Changing a nanobody against UPF0102 protein HUU48_11065

The target is UPF0102 protein HUU48_11065, from Bacteroidota.

Target sequence: MAKHNTLGLRGEILAQRFLMGKGYNILATNWRLQKFELDIVAEYMNELVVVEVKTRSTRHFGDAQLMVSEKKQQHLVNGAQAYIEAYQIELPCRFDIISIYPNENNRVEHFENAFGPQW

Starting nanobody, numbered sequentially along the chain: EVQLVESGGGLVQPGGSLRLSCAASGFTFSTSFLAWFRQAPGKEREGVSGIWISSGIPYYADSVKGRFTISSDNAKNTVYLQMNSLRPEDTAVYYCARIARLGLRLSRVELYGYWGKGTLVTVSS

Predicted complex (target, then binder):
């Protein structure tokens, strides 16, 4: 699809390779169902890991969850629910962020448990 | 058929303790999020505490933090709410609930599709 530019697609590929190198089992990439879209869905250490990939020109300092808006967080949680139902997943779910920095030789930064449901 | 059966409610003095139990059946317990809600007379049902069974990660309303402890026994498919330092304002019918869908706020009643009948807790001198 022409929806993403070449830089965004390369970022997602780099993120997949990074996760595989850390021992993650990639279950889906660019997963879509109806209005839902998930960049990467993986399994690691008996958890379902939903990963949002961000390609950045500058580093984010501070709380990682601020890299993804509350509206987007809600959308990703709903998307994860749809994935869980579609594939009858019986694992707890966590949400990670991967940032890719093309201007820093494609440096990868991985924020585990970057956001998720709260009380 | 999903079933949630609460027990352990009763009459207790202020400062006292009770342990509520929720026996669960009819679903995969180990991957569930189970929660306690309560409803006082004339008030809306409110979220009290919840737990991811698989990880044991607990959640608490601010009004009960430090006084209540949620836990589970996976072998018995049971969730517990240990309630200490009880106050008259804790008087309510306590309900066990199982989440039906994820959402950003786990205390939201709308996320829960399966409910027990409730157990009454009365805190009075």

All structures and effects described here come from computation, and none has been measured in an experiment.

The first candidate carries L102S. The binder's Leu102, in CDR3, rests against Val77 and Gln81 of a target helix, and its backbone hydrogen-bonds to Gln81. Swap in L102S and the nanobody is predicted to end up a much weaker binder. No reliable bound arrangement emerges, probably because small, polar serine cannot cover the surface that leucine does. The starting sequence remains the working design.

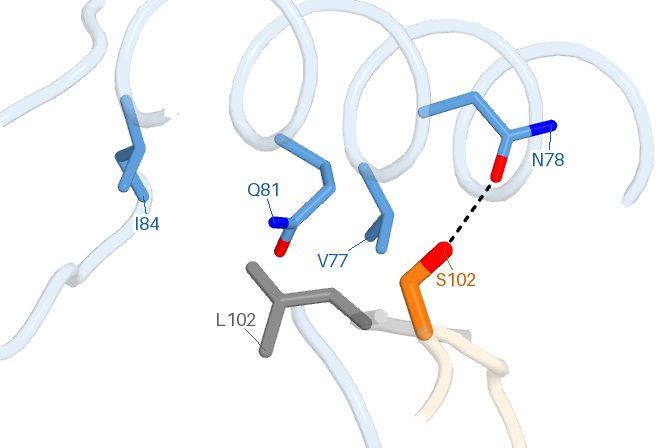
L102S is shown near target Val77, Gln81 and Ile84, with the old side chain gray, the new one orange and the target's residues blue. Each close-up shows one of several predicted models, with close polar atoms joined by dashes; the text follows the consensus of the predictions, so the two can differ.

Next comes G103I, at a CDR3 glycine that only grazes the target's Val77 and Pro117. Once G103I is made, the predicted interaction is severely undermined, and the change is dropped. The model cannot place this binder with confidence. Isoleucine branches right beside the backbone, so it may resist a loop shape that glycine adopts easily.

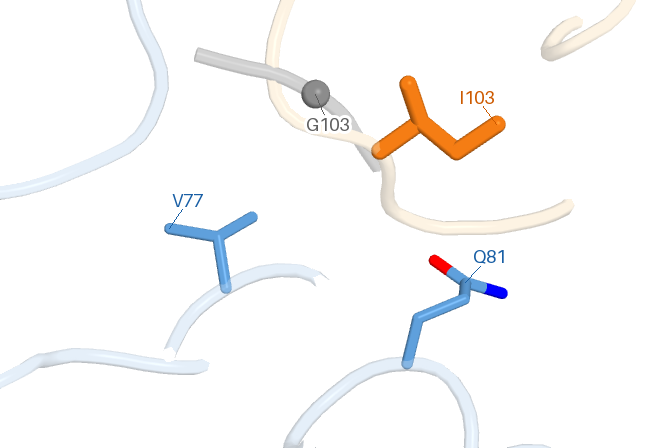
G103I is shown with target Val77 and Gln81.

G103Y puts an aromatic ring at the same lightly touching glycine. With G103Y in place, predicted binding is weaker than for the working design, which keeps its glycine. The tyrosine lies against the target's Gln74, and the backbone of binder Leu104 gains a hydrogen bond to that residue. These additions may come at a cost in loop strain.

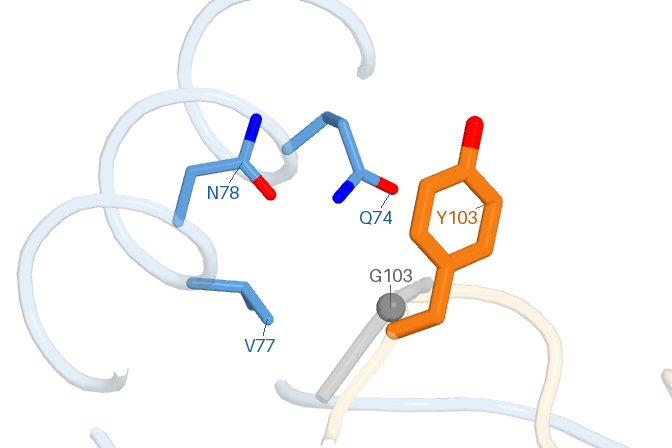
G103Y is shown with target Gln74, Val77 and Asn78.

In CDR2, S54F replaces a serine that sits against the target's Pro92. Swap in S54F and the nanobody is expected to bind much like the working design, so serine stays. Phenylalanine contacts target Asn46 as well as Pro92, and binder Thr31 also reaches Pro92. Extra contact in this area apparently adds little.

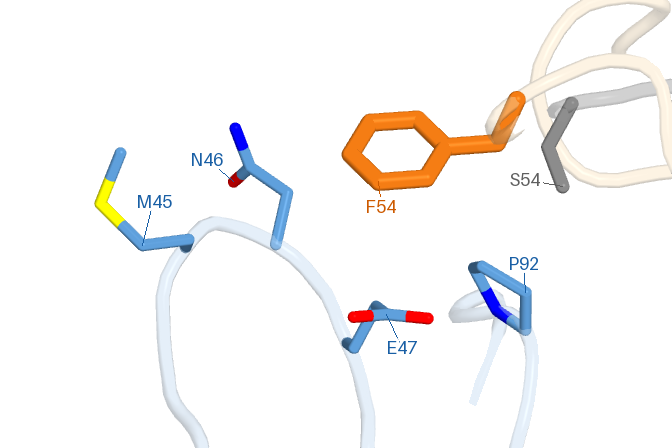
S54F is shown with target Met45, Asn46, Glu47 and Pro92.

A35Y enlarges a CDR1 alanine that touches Trp119, the target's last residue. Once A35Y is made, the modelled interaction is badly undermined, and the candidate is discarded. It yields no dependable complex. A likely explanation is that alanine leaves room for the tryptophan ring, and tyrosine fills that space.

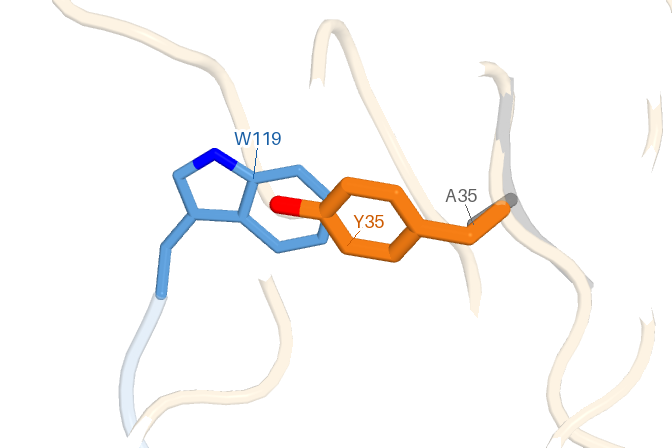
A35Y is laid onto the working design's pose beside target Trp119.

R108P alters a CDR3 arginine that has no lasting contact with the target. With R108P in place, computed binding is far weaker than for the working design, and arginine is retained. The binder's position becomes uncertain. Proline restricts the backbone and removes its hydrogen-bond donor, which could distort the nearby stretch of CDR3 that does meet the target.

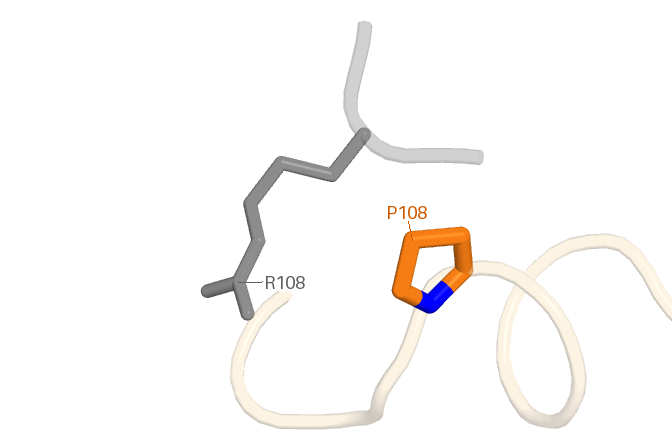
R108P is laid onto the working design's pose, with no target residue close enough to draw.

R105L replaces a CDR3 arginine that hydrogen-bonds to the backbone of target Trp119. Swap in R105L and the result is a weaker predicted binder, which is not kept. Leucine merely brushes the target's Gln118 and Trp119. Its side chain cannot form hydrogen bonds, suggesting that this spot suits a long, polar residue.

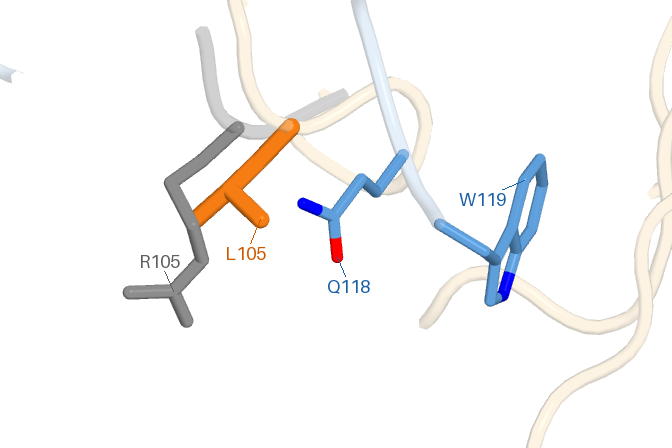
R105L is shown with target Gln118 and Trp119.

G103W returns to the binder glycine that skims target Val77 and Pro117. Once G103W is made, the predicted interaction is undermined, and the working design stands. Tryptophan leans on the target's Gln74 and Asn78, and the backbone of binder Leu104 again bonds to Gln74. As with tyrosine, the added contact may not repay the loss of glycine's flexibility.

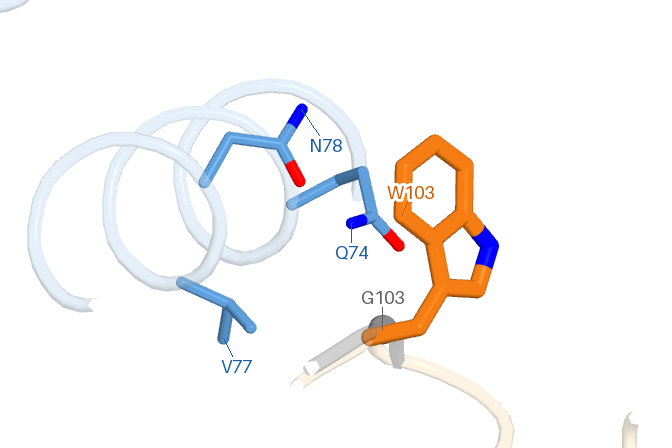
G103W is shown with target Gln74, Val77 and Asn78.

L106F changes a CDR3 leucine that nestles against target Pro117, Gln118 and Trp119 and forms a backbone-to-backbone hydrogen bond with Gln118. With L106F in place, modelled binding is weaker than for the working design, so leucine remains. Phenylalanine keeps the hydrogen bond and the contacts with Pro117 and Trp119, but no longer packs against Gln118. The rigid ring is perhaps too bulky here.

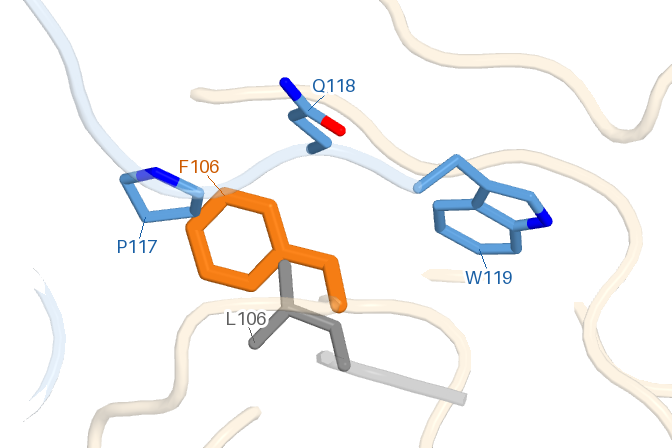
L106F is shown with target Pro117, Gln118 and Trp119.

I99L moves a side-chain branch in a CDR3 residue that makes no consistent target contact. Swap in I99L and the nanobody ends up a stronger predicted binder, becoming the new working design. Leucine makes no consistent contact either, and binder Thr31 loses its contact with target Glu90. The contacts do not explain the gain, though leucine may help CDR3 settle into a suitable shape.

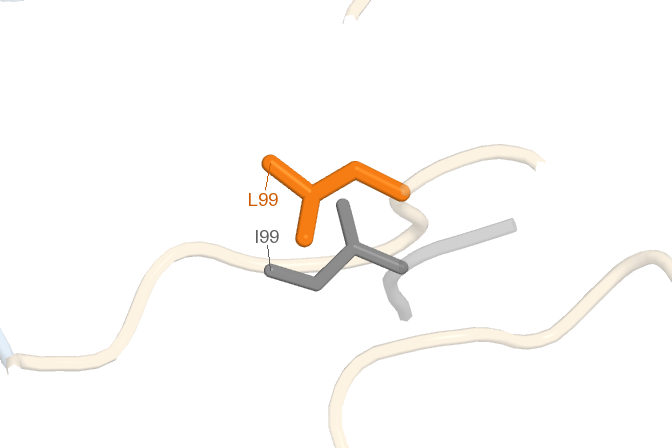
I99L is shown, with no target residue close enough to draw.

G103Y is now tested alongside Leu99, again replacing the glycine that lightly touches target Val77 and Pro117. Once G103Y is made, the predicted interaction is preserved at about the working design's level, and the change is not adopted. Tyrosine lies against target Gln74 as before. Its earlier penalty is absent, so its effect seems to depend on the rest of the loop.

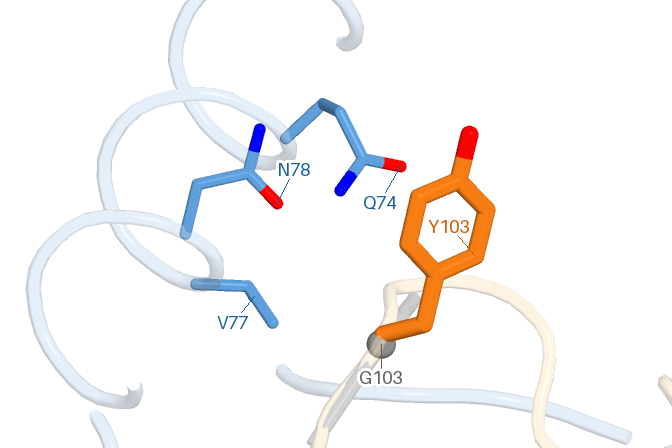
G103Y in the Leu99 design is shown with target Gln74, Val77 and Asn78.

R105I replaces the binder's Arg105, which in the current working design only grazes target Glu70, Gln118 and Trp119. With R105I in place, predicted binding is far weaker, and arginine stays. No convincing bound arrangement is found. Like leucine, isoleucine is nonpolar and shorter than arginine, and its branch near the backbone may also disturb the loop.

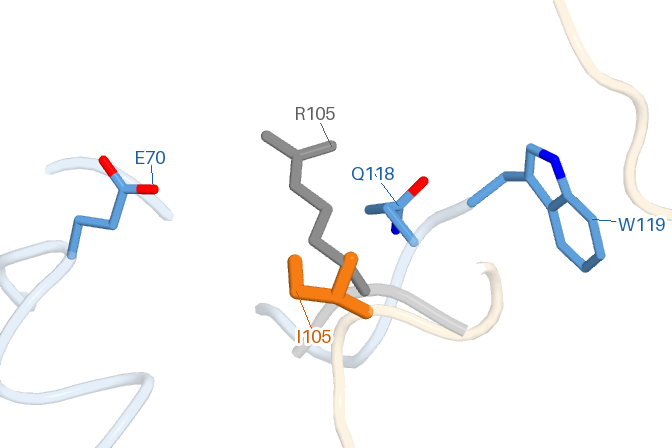
R105I is laid onto the working design's pose near target Glu70, Gln118 and Trp119.

R101L changes a CDR3 arginine that lies against the target's Gln81. Swap in R101L and the nanobody is computed to be a much weaker binder, so the change is set aside. Leucine makes only glancing contact with target Gln81 and Glu85, and binder Leu102 loses its hold on target Ile84. Arginine's reach and positive charge probably suit this polar, acidic part of the helix.

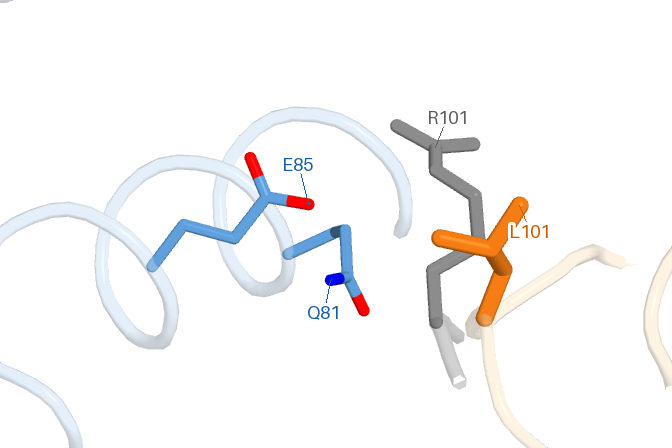
R101L is shown with target Gln81 and Glu85.

W52R replaces a CDR2 tryptophan that rests on the target's Pro92 in the working design. Once W52R is made, the predicted interaction is strengthened, and the change joins I99L in the working design. Arginine has no lasting target contact, but binder Leu102 now meets target Ala80, and binder Leu104 meets target Val77 and Phe115. Removing the bulky ring may let CDR3 sit more snugly on these hydrophobic residues.

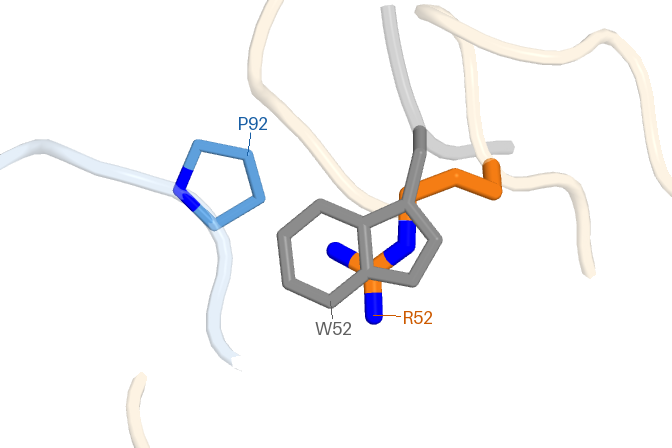
W52R is shown with target Pro92.

S54G removes the side chain of the CDR2 serine, which by now has no regular contact with the target. With S54G in place, expected binding is about the same as for the working design, and serine is kept. Glycine makes no regular contact either. Together with the phenylalanine result, this suggests that side-chain size matters little here.

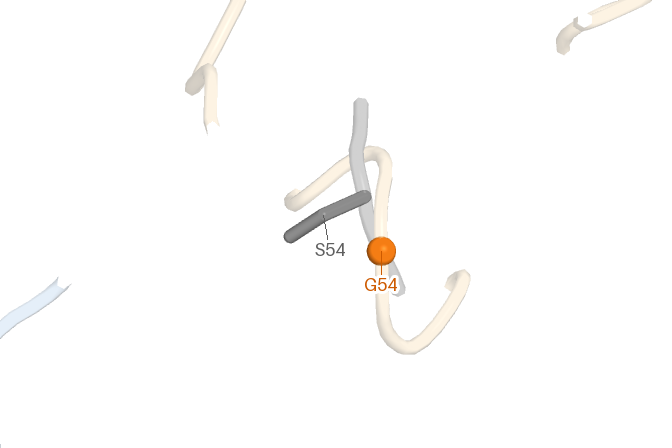
S54G is shown, with no target residue close enough to draw.

L106V shortens the CDR3 leucine, which now sits against target Pro117 and Trp119 and keeps its backbone bond to Gln118. Swap in L106V and the nanobody is predicted to bind much like the working design, which is left unchanged. Valine preserves all these contacts. A smaller aliphatic side chain appears sufficient, whereas the larger phenylalanine fared worse.

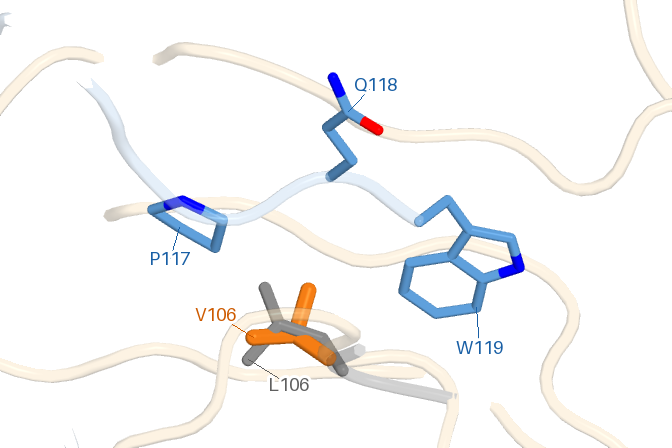
L106V is shown with target Pro117, Gln118 and Trp119.

The best design overall carries I99L and W52R. It is predicted to bind far more strongly than the starting nanobody, although confidence in its modelled interface is only moderate.

Final sequence: EVQLVESGGGLVQPGGSLRLSCAASGFTFSTSFLAWFRQAPGKEREGVSGIRISSGIPYYADSVKGRFTISSDNAKNTVYLQMNSLRPEDTAVYYCARLARLGLRLSRVELYGYWGKGTLVTVSS

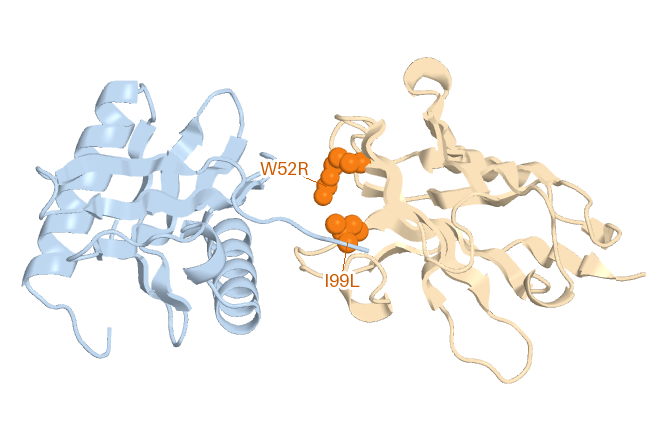
The whole final complex is shown with the target pale blue, the binder pale orange and the changed side chains as orange spheres.

The predictions favor a binder whose CDR3 engages both the target's helix and its terminal loop. On the helix side, they favor a long, positive residue at binder position 101, where arginine packs against target Gln81 and forms a salt bridge with Glu85 in the final model. Position 102 suits a hydrophobic side chain: leucine covers target Ala80, Ile84 and the strand residue Cys93, while its backbone bonds to Gln81. Binder Leu104, never varied, spans target Gln73, Gln74, Val77 and Phe115.

At the terminal loop, the backbones of binder Leu104 and Leu106 hydrogen-bond to the backbone of target Gln118, and the binder's Arg105 also bonds to that residue. The predictions favor arginine at 105 and leucine or valine at 106. Target Trp119 is surrounded by binder Phe33, Ala35, Tyr59, Leu106 and Ser107, and position 35 appears best kept small.

Elsewhere in the binder, the predictions favor leucine at 99 and arginine over tryptophan at 52, though neither makes steady target contact. Position 54 is tolerant, and nothing tried at 103 improves on glycine. They argue against serine at 102, aliphatic replacements for the arginines at 101 and 105, isoleucine at 103, aromatic bulk at 35 or 106, and proline at 108.